Mutating a minibinder against a PaaI family thioesterase

The target is a PaaI family thioesterase from Enterobacteriaceae.

Target sequence: MFSEHPDGSVCADYTANHRHQGYTGLLHGGMTSTLLDAAMTHCLFMQGVQALTAELTVRFISPVCTGDKLMVCARLLGQRRGIYLLEAWLTKGQQQTVARATAKFIVPSQDIALAHR

Starting binder sequence: SASFRLRFEREGDEVRATLVFRDGDREFIGTMYMKGFDIDDPEEVRRFREFHRRYFRLKAARSR

The two are predicted to dock like this:
Amino acid sequence: MFSEHPDGSVCADYTANHRHQGYTGLLHGGMTSTLLDAAMTHCLFMQGVQALTAELTVRFISPVCTGDKLMVCARLLGQRRGIYLLEAWLTKGQQQTVARATAKFIVPSQDIALAHR
Amino acid sequence: SASFRLRFEREGDEVRATLVFRDGDREFIGTMYMKGFDIDDPEEVRRFREFHRRYFRLKAARSR
Repeated sequence: MFSEHPDGSVCADYTANHRHQGYTGLLHGGMTSTLLDAAMTHCLFMQGVQALTAELTVRFISPVCTGDKLMVCARLLGQRRGIYLLEAWLTKGQQQTVARATAKFIVPSQDIALAHR
Repeated sequence: SASFRLRFEREGDEVRATLVFRDGDREFIGTMYMKGFDIDDPEEVRRFREFHRRYFRLKAARSR
């Protein structure tokens, strides 16, 4: 469940668990990337934008283990000509950043543009 | 047809993973910098590869 803050950022709580794929080790890298991308996607959706991730840069700082209590946040940094730049971060507990991301999202432009002209 | 490519490079105390996913006219480029990632552990590499390949395939399919 994402909540929206006055500065336009969104945040959600998440408890890391192993049930999704039966692969506890898989969760620390792949789960982190998924949470960060999902938060940025949701941030755009709350602003009425449906765009696709085109580029994603992730820095994994500390491992995430099953049972860790996490918070993922994202915010829009800027936009131009259908390109949206976002950032996201994942914390363990309240103070430990375990990963950060930036991404470029692009609107699928041709069909939408033709439909509105 | 979809394609997925992934390579790893050591950069100081980090490993940089570069991935490219293509499906039709859609292209995704990922760059990931990882502290503590064991590039020499085949299971860690396999899990990383399979998770990201699956995630972006599913995300691309849902966007159609």

All structures and binding effects described here are computed, and none is measured.

1. Q: How do the binder mutations E14P, M34L and F51L affect the starting design? A: The modelled interaction gets much weaker. Originally, binder E14 forms a salt bridge with target R59, M34 rests on target F60, and F51 lies against target G30, M31 and T34. Proline removes the charge and suits a strand poorly, but the variant has no reliable pose to show which change matters. The starting design remains the incumbent, the best so far and the basis of each trial until it is beaten.

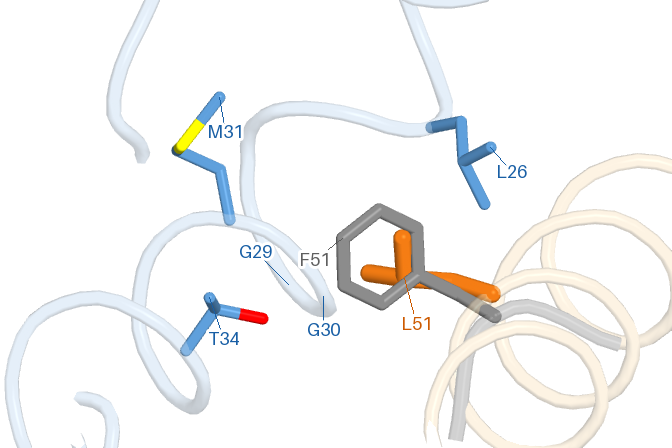
F51L, overlaid on the incumbent's pose near target G30, M31 and T34, with the old side chain gray, the new one orange and target residues blue. Each close-up shows one of several predicted models, with close polar atoms joined by dashes; the description keeps to bonds found in a majority of the models.

2. Q: What happens when F51L comes with A2S and Y33R? A: The set is predicted to be strongly deleterious, and its placement is uncertain. Binder A2 has no steady target contact, whereas Y33, in the third strand, lies across target T57 and R59. Arginine there might be repelled by target R59, although losing the F51 ring could also contribute.

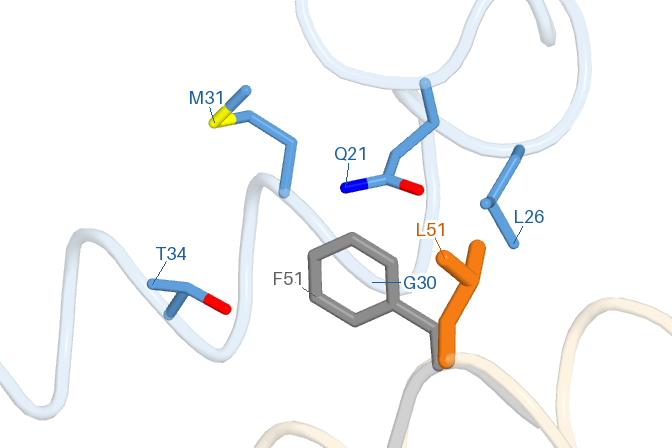
F51L, superimposed on the incumbent's pose beside target G30, M31 and T34.

3. Q: How does the binder fare with R26M, T31W and Y33V, all in its third strand? A: It comes out far behind in the prediction. In the incumbent, R26 contacts target L52, while T31 and Y33 hydrogen-bond through their backbones to target L56, V58 and F60. A bulky indole and the loss of the tyrosine ring may upset this strand pairing, though no dependable pose confirms it.

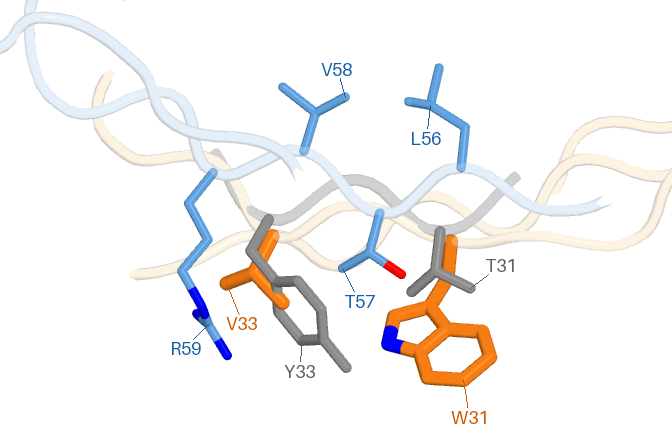
Y33V and T31W, laid onto the incumbent's pose along target L56 to R59.

4. Q: What do I29E and M34A do? A: They are predicted to destabilize the complex. Binder I29 pairs its backbone with target A54 and L56, and M34 meets target F60. The variant cannot be placed reliably. Glutamate favors a strand less than isoleucine does, and alanine offers little packing surface, so either could be responsible.

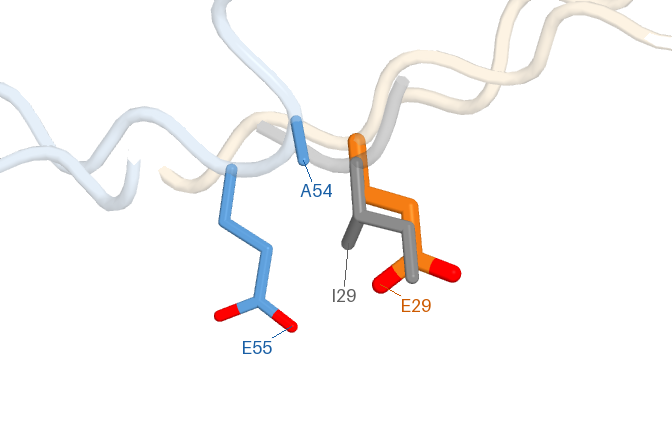
I29E beside target A54 and E55.

5. Q: What follows from E14H, E27D and Y55Q? A: The modelled interaction becomes far weaker, leaving no trustworthy pose. Binder E27 only grazes target A54, but E14 pairs with the charge of target R59, and Y55, on the binder's helix, presses against target T34 and D37 and hydrogen-bonds to the latter. Removing both the acid at 14 and the ring at 55 plausibly loosens strand and helix together.

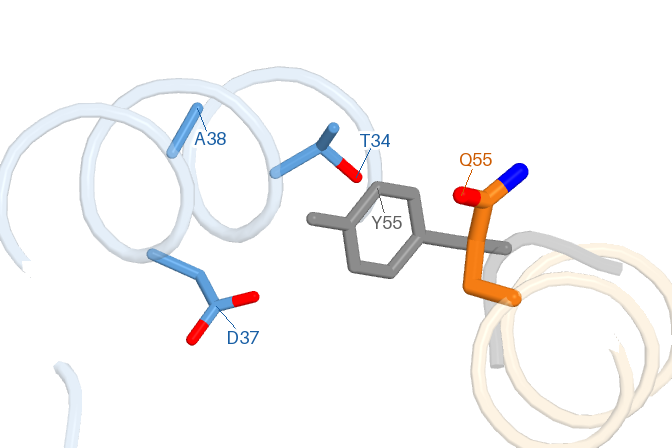
Y55Q facing target T34, D37 and A38.

6. Q: How does a variant with R26L, K59R and S63R compare? A: It comes out behind in the prediction. Binder R26 and S63 both contact target L52, while K59 makes a salt bridge with target D37 and a hydrogen bond to target T41. Arginine keeps the charge at 59, so bulk or crowded positive charge near the helix end may be the trouble, but the new geometry is uncertain.

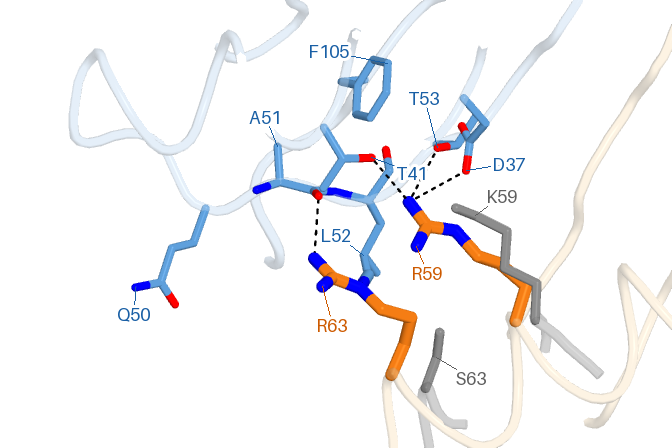
K59R and S63R near target D37, T41 and L52.

7. Q: What is the effect of M32F, R46F and Y55T? A: The combination is predicted to be about neutral, and the incumbent stays. Binder F32 sits against target V58 and F60 as methionine does, and position 46 stays off the interface. T55 loses the tyrosine's contacts. As the pose shifts, binder E44 reaches target L26 and F51 leaves target M31. The ring at 32 or the new pose may offset the loss at 55.

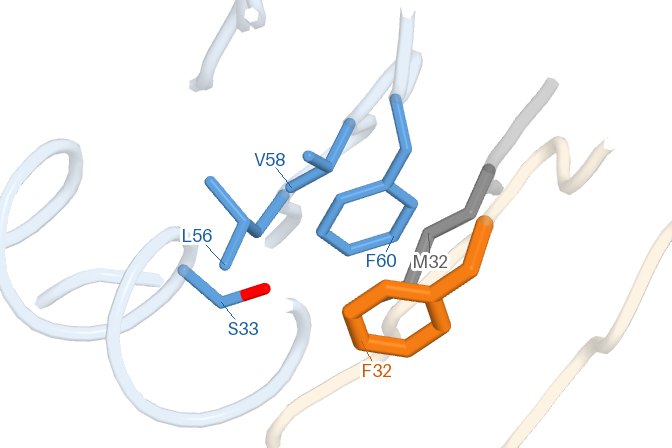
M32F among target S33, L56, V58 and F60.

8. Q: Where do R26G, Y33R and Y55A leave the design? A: It falls far behind in the prediction, with no settled pose. The mutations replace side chains that meet target L52, target T57 and R59, and target T34 and D37, respectively. Glycine may also loosen the binder's strand, so the cost cannot be assigned to one position.

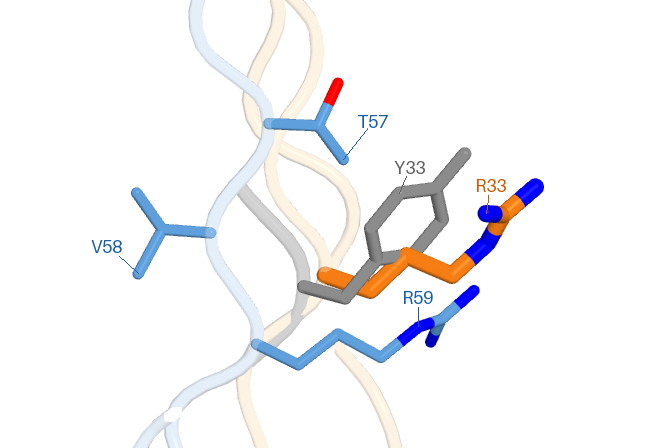
Y33R, overlaid on the incumbent's pose by target T57, V58 and R59.

9. Q: What comes of F48L, R54F and F56I in the binder's helix? A: They are predicted to be deleterious. Neither F48 nor R54 steadily touches the target, F56 only brushes target L56, and the variant's placement is unreliable. The contacts do not explain the result, though altered packing within the binder is possible.

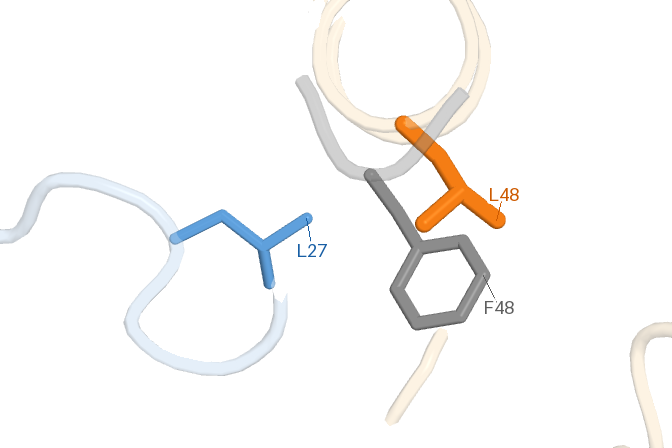
F48L with target L27.

10. Q: How does the complex respond to M32W, H52T and S63I? A: The modelled interaction gets stronger, and this variant becomes the incumbent. Binder W32 keeps the packing against target V58 and F60 and adds a hydrogen bond to target S33, something an indole NH can donate. I63 offers target L52 a more hydrophobic partner, while T52 gives up faint contacts with target G29, G30 and S33. Tryptophan is a likely contributor, but it is not tested alone.

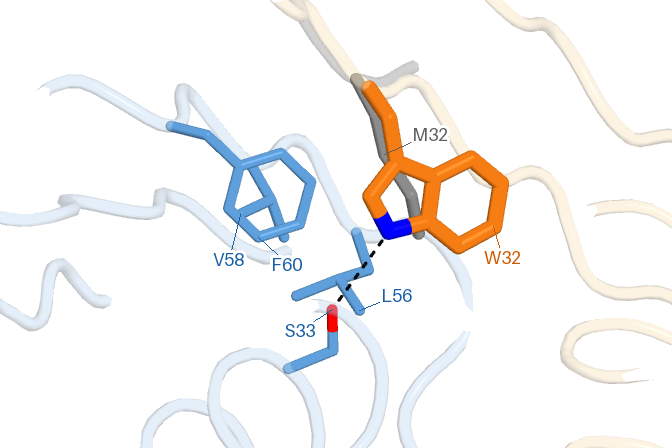
M32W among target S33, L56, V58 and F60.

11. Q: What do I29V, R47K and F48D do to this incumbent? A: They are predicted to destabilize the complex greatly, and no credible pose emerges. Valine should be able to keep the backbone bonds from binder position 29 to target A54 and L56, and R47 and F48 have no lasting target contact. The most drastic change is F48D, whose charge might disturb the binder's own packing.

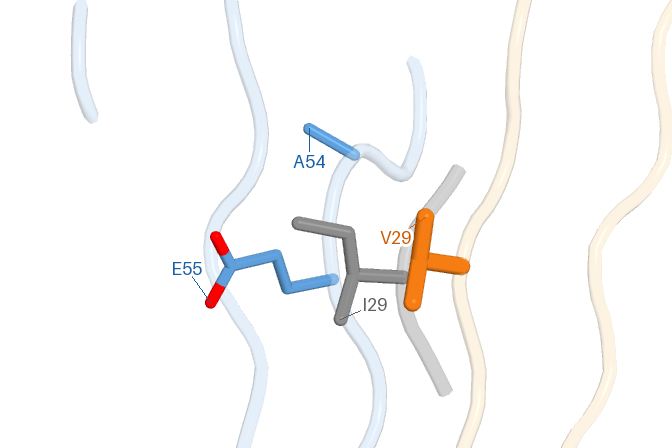
I29V next to target A54 and E55.

12. Q: What results from F28L, Y33E and R47F? A: The variant comes out far behind in the prediction. Binder F28 lies against target T53, A54 and L56, whereas L28 merely skims the first two. E33 keeps the backbone pairing and gains a salt bridge with target R59, but loses the packing on target T57. F47 hardly reaches target Q21. The new charge pair apparently cannot make up for the accompanying changes.

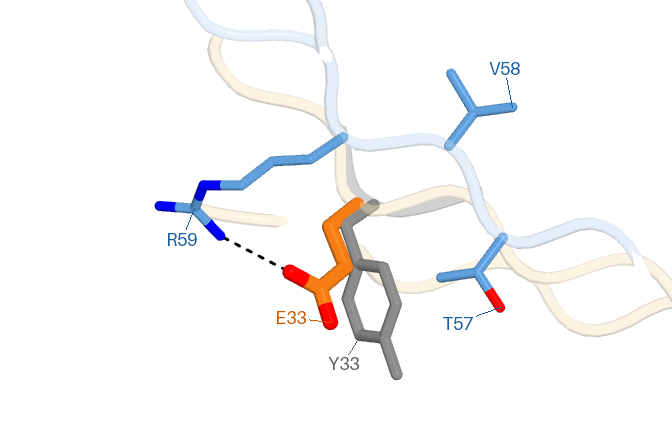
Y33E alongside target T57, V58 and R59.

13. Q: What happens with the adjacent mutations G30W and T31W? A: The modelled interaction gets much weaker. Binder G30 lightly touches target L56, and T31 rests on target T57 while its backbone bonds to target L56 and V58. Neighboring tryptophans may be too large for this close strand pairing, although the variant's actual placement is unresolved.

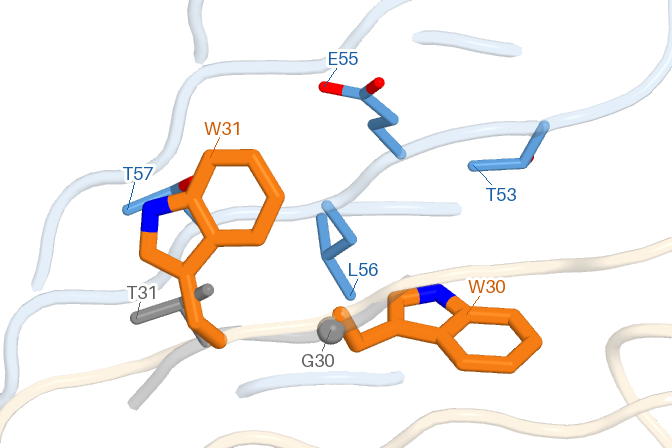
T31W and G30W, superimposed on the incumbent's pose near target E55, L56 and T57.

14. Q: How do R47H and F48Y affect the design? A: The pair is predicted to be deleterious. Binder position 47 has no steady target contact before or after, and Y48 gains only a glancing one with target F60. Such small interface changes leave the decline unexplained.

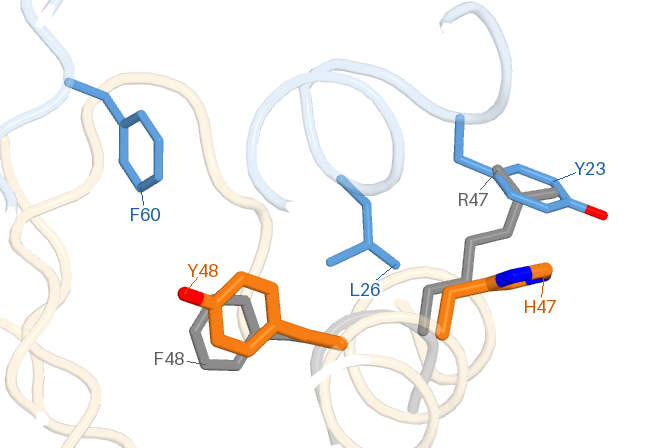
F48Y and R47H near target Y23, L26 and F60.

15. Q: What is the outcome of G30I, M34I and F51A? A: Together they are predicted to destabilize the complex severely. Binder I30 now presses on target L56, I34 adds target L26 to its contact with target F60, and A51 keeps only a trace of the packing on target G30. Elsewhere, binder F37 gains target L26 and Y55 gains target S33, but F28 loses target L56 and Y55 loses its hydrogen bond to target D37. Added bulk on the strand and a missing ring on the helix may spoil the fit despite the new contacts.

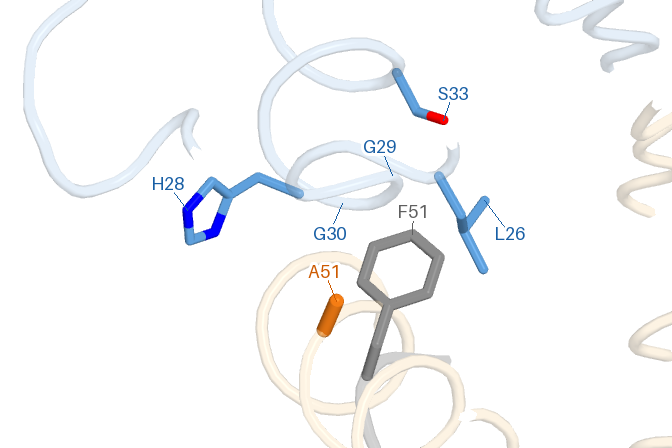
F51A opposite target G29, G30 and S33.

16. Q: How does the binder fare with M34S and G36N? A: It comes out ahead in the prediction, and both mutations pass into the incumbent. Binder S34 still contacts target F60, and N36 brings its loop into light contact with target I61 and P63, where glycine has no steady partner. The pose also shifts. A smaller residue at 34 may let this end settle differently, but the two effects cannot be separated.

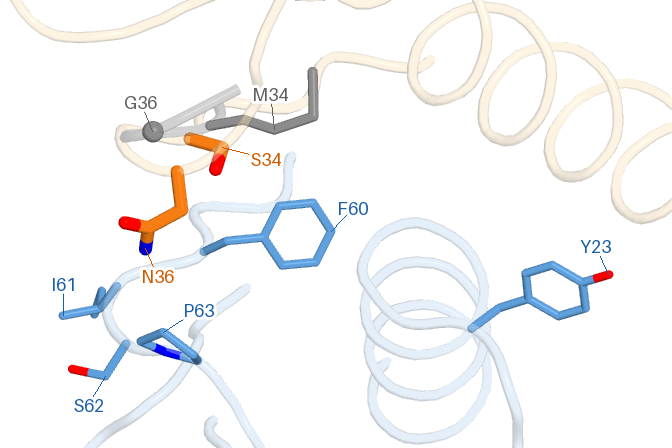
M34S and G36N by target F60, I61 and P63.

17. Q: What changes with E27M and F48L? A: The modelled interaction gets weaker. In the incumbent, binder E27 forms a salt bridge with target R117, which the uncharged M27 trades for a slight touch on target A54. The pose moves, bringing binder L48 against target L26 and Y55 against target T34. The lost charge pair, or the lost ring at 48, may outweigh those gains.

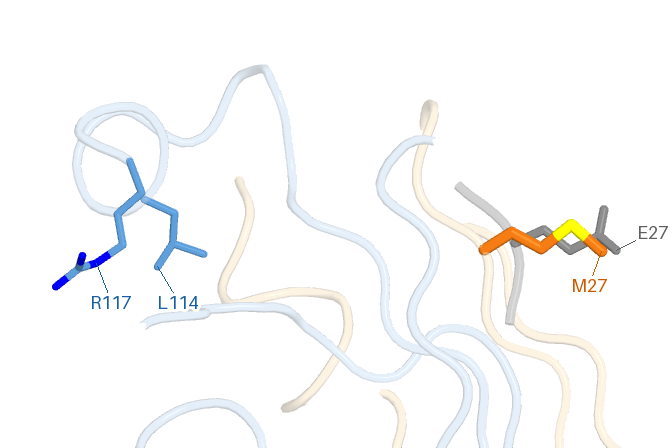
E27M with target L114 and R117.

18. Q: What do R26L, F28V and T52H bring? A: They are predicted to stabilize the complex, and the variant becomes the incumbent. The restored binder H52 packs against target S33 and hydrogen-bonds to it, which threonine does not, and Y55 meets target T34 in a shifted pose. L26 grazes target L52 and T53, where R26 has no steady contact. V28 reduces the phenylalanine's packing to light touches on target T53 and A54. The gain plausibly comes from the helix, though histidine's share is not isolated.

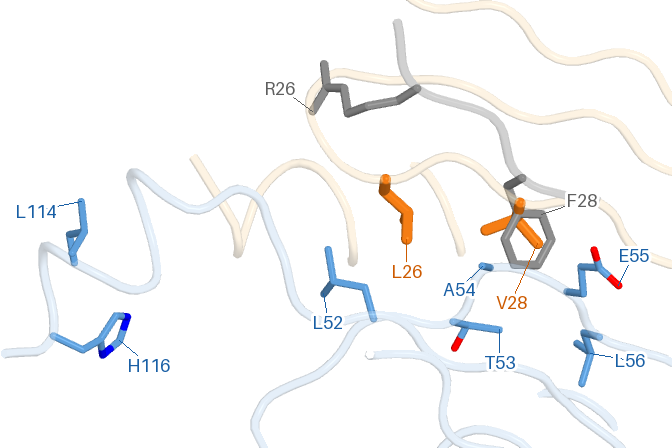
F28V and R26L along target L52 to L56.

19. Q: What is the effect of S34M with Y55A? A: The pair is predicted to be strongly deleterious, so the incumbent stands. Binder position 34 contacts target F60 with either side chain. A55, however, loses the packing on target T34 and D37 and the hydrogen bond to the latter, and binder H52 loses its bond to target S33. This points to the missing tyrosine, though methionine may contribute.

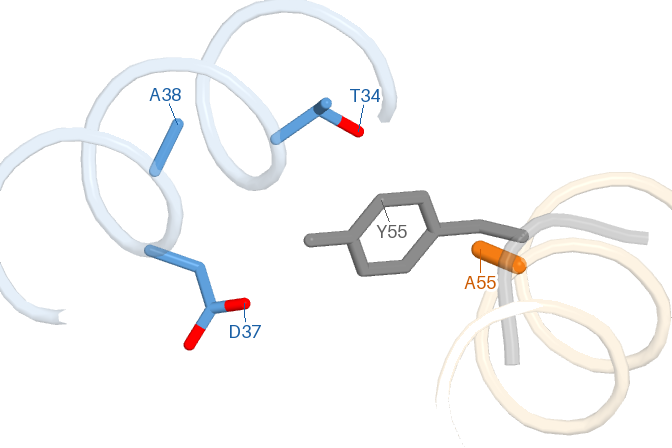
Y55A facing target T34, D37 and A38.

The best design overall is that of trial 18, which comes out far ahead of the start in the prediction. It carries R26L, F28V, M32W, M34S, G36N and S63I, with histidine back at 52, and its interface is modelled with confidence.

Final binder sequence: SASFRLRFEREGDEVRATLVFRDGDLEVIGTWYSKNFDIDDPEEVRRFREFHRRYFRLKAARIR

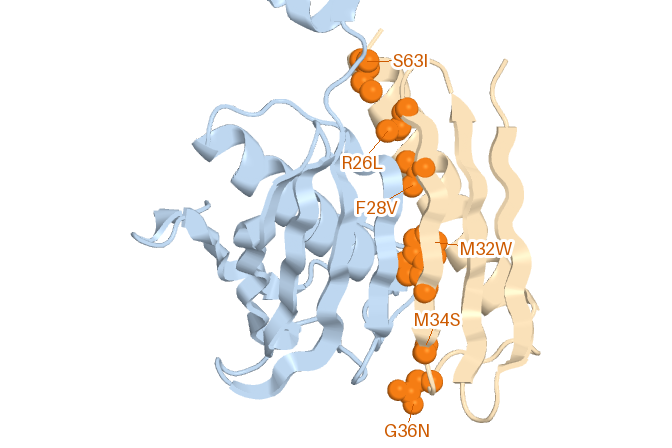
The whole final complex, with the target pale blue, the binder pale orange and side chains that differ from the start as orange spheres.

The predictions favor a binder strand whose positions 29, 31 and 33 pair with the backbone of target A54, L56, V58 and F60. Along it, they favor tryptophan at 32 to span target S33, V58 and F60, tyrosine at 33 over target T57 and R59, and serine at 34 together with asparagine at 36, near target F60 and P63. An acid at binder position 14 complements target R59.

On the binder's helix, the favored pattern is an aromatic F51 against target G30 and M31, H52 hydrogen-bonding to target S33, Y55 and K59 engaging target D37, and a hydrophobic I63 on target L52. In the final model, binder R47 also rests on target Y23 and H28, and F48 on target F60.

Since every trial combines mutations, the warnings are tentative. The predictions disfavor sets that put bulk at binder positions 30 or 31, replace E14 or F48, or remove the rings at 33 or 51. Losing Y55 is also disfavored, except in the neutral set that includes an aromatic residue at 32.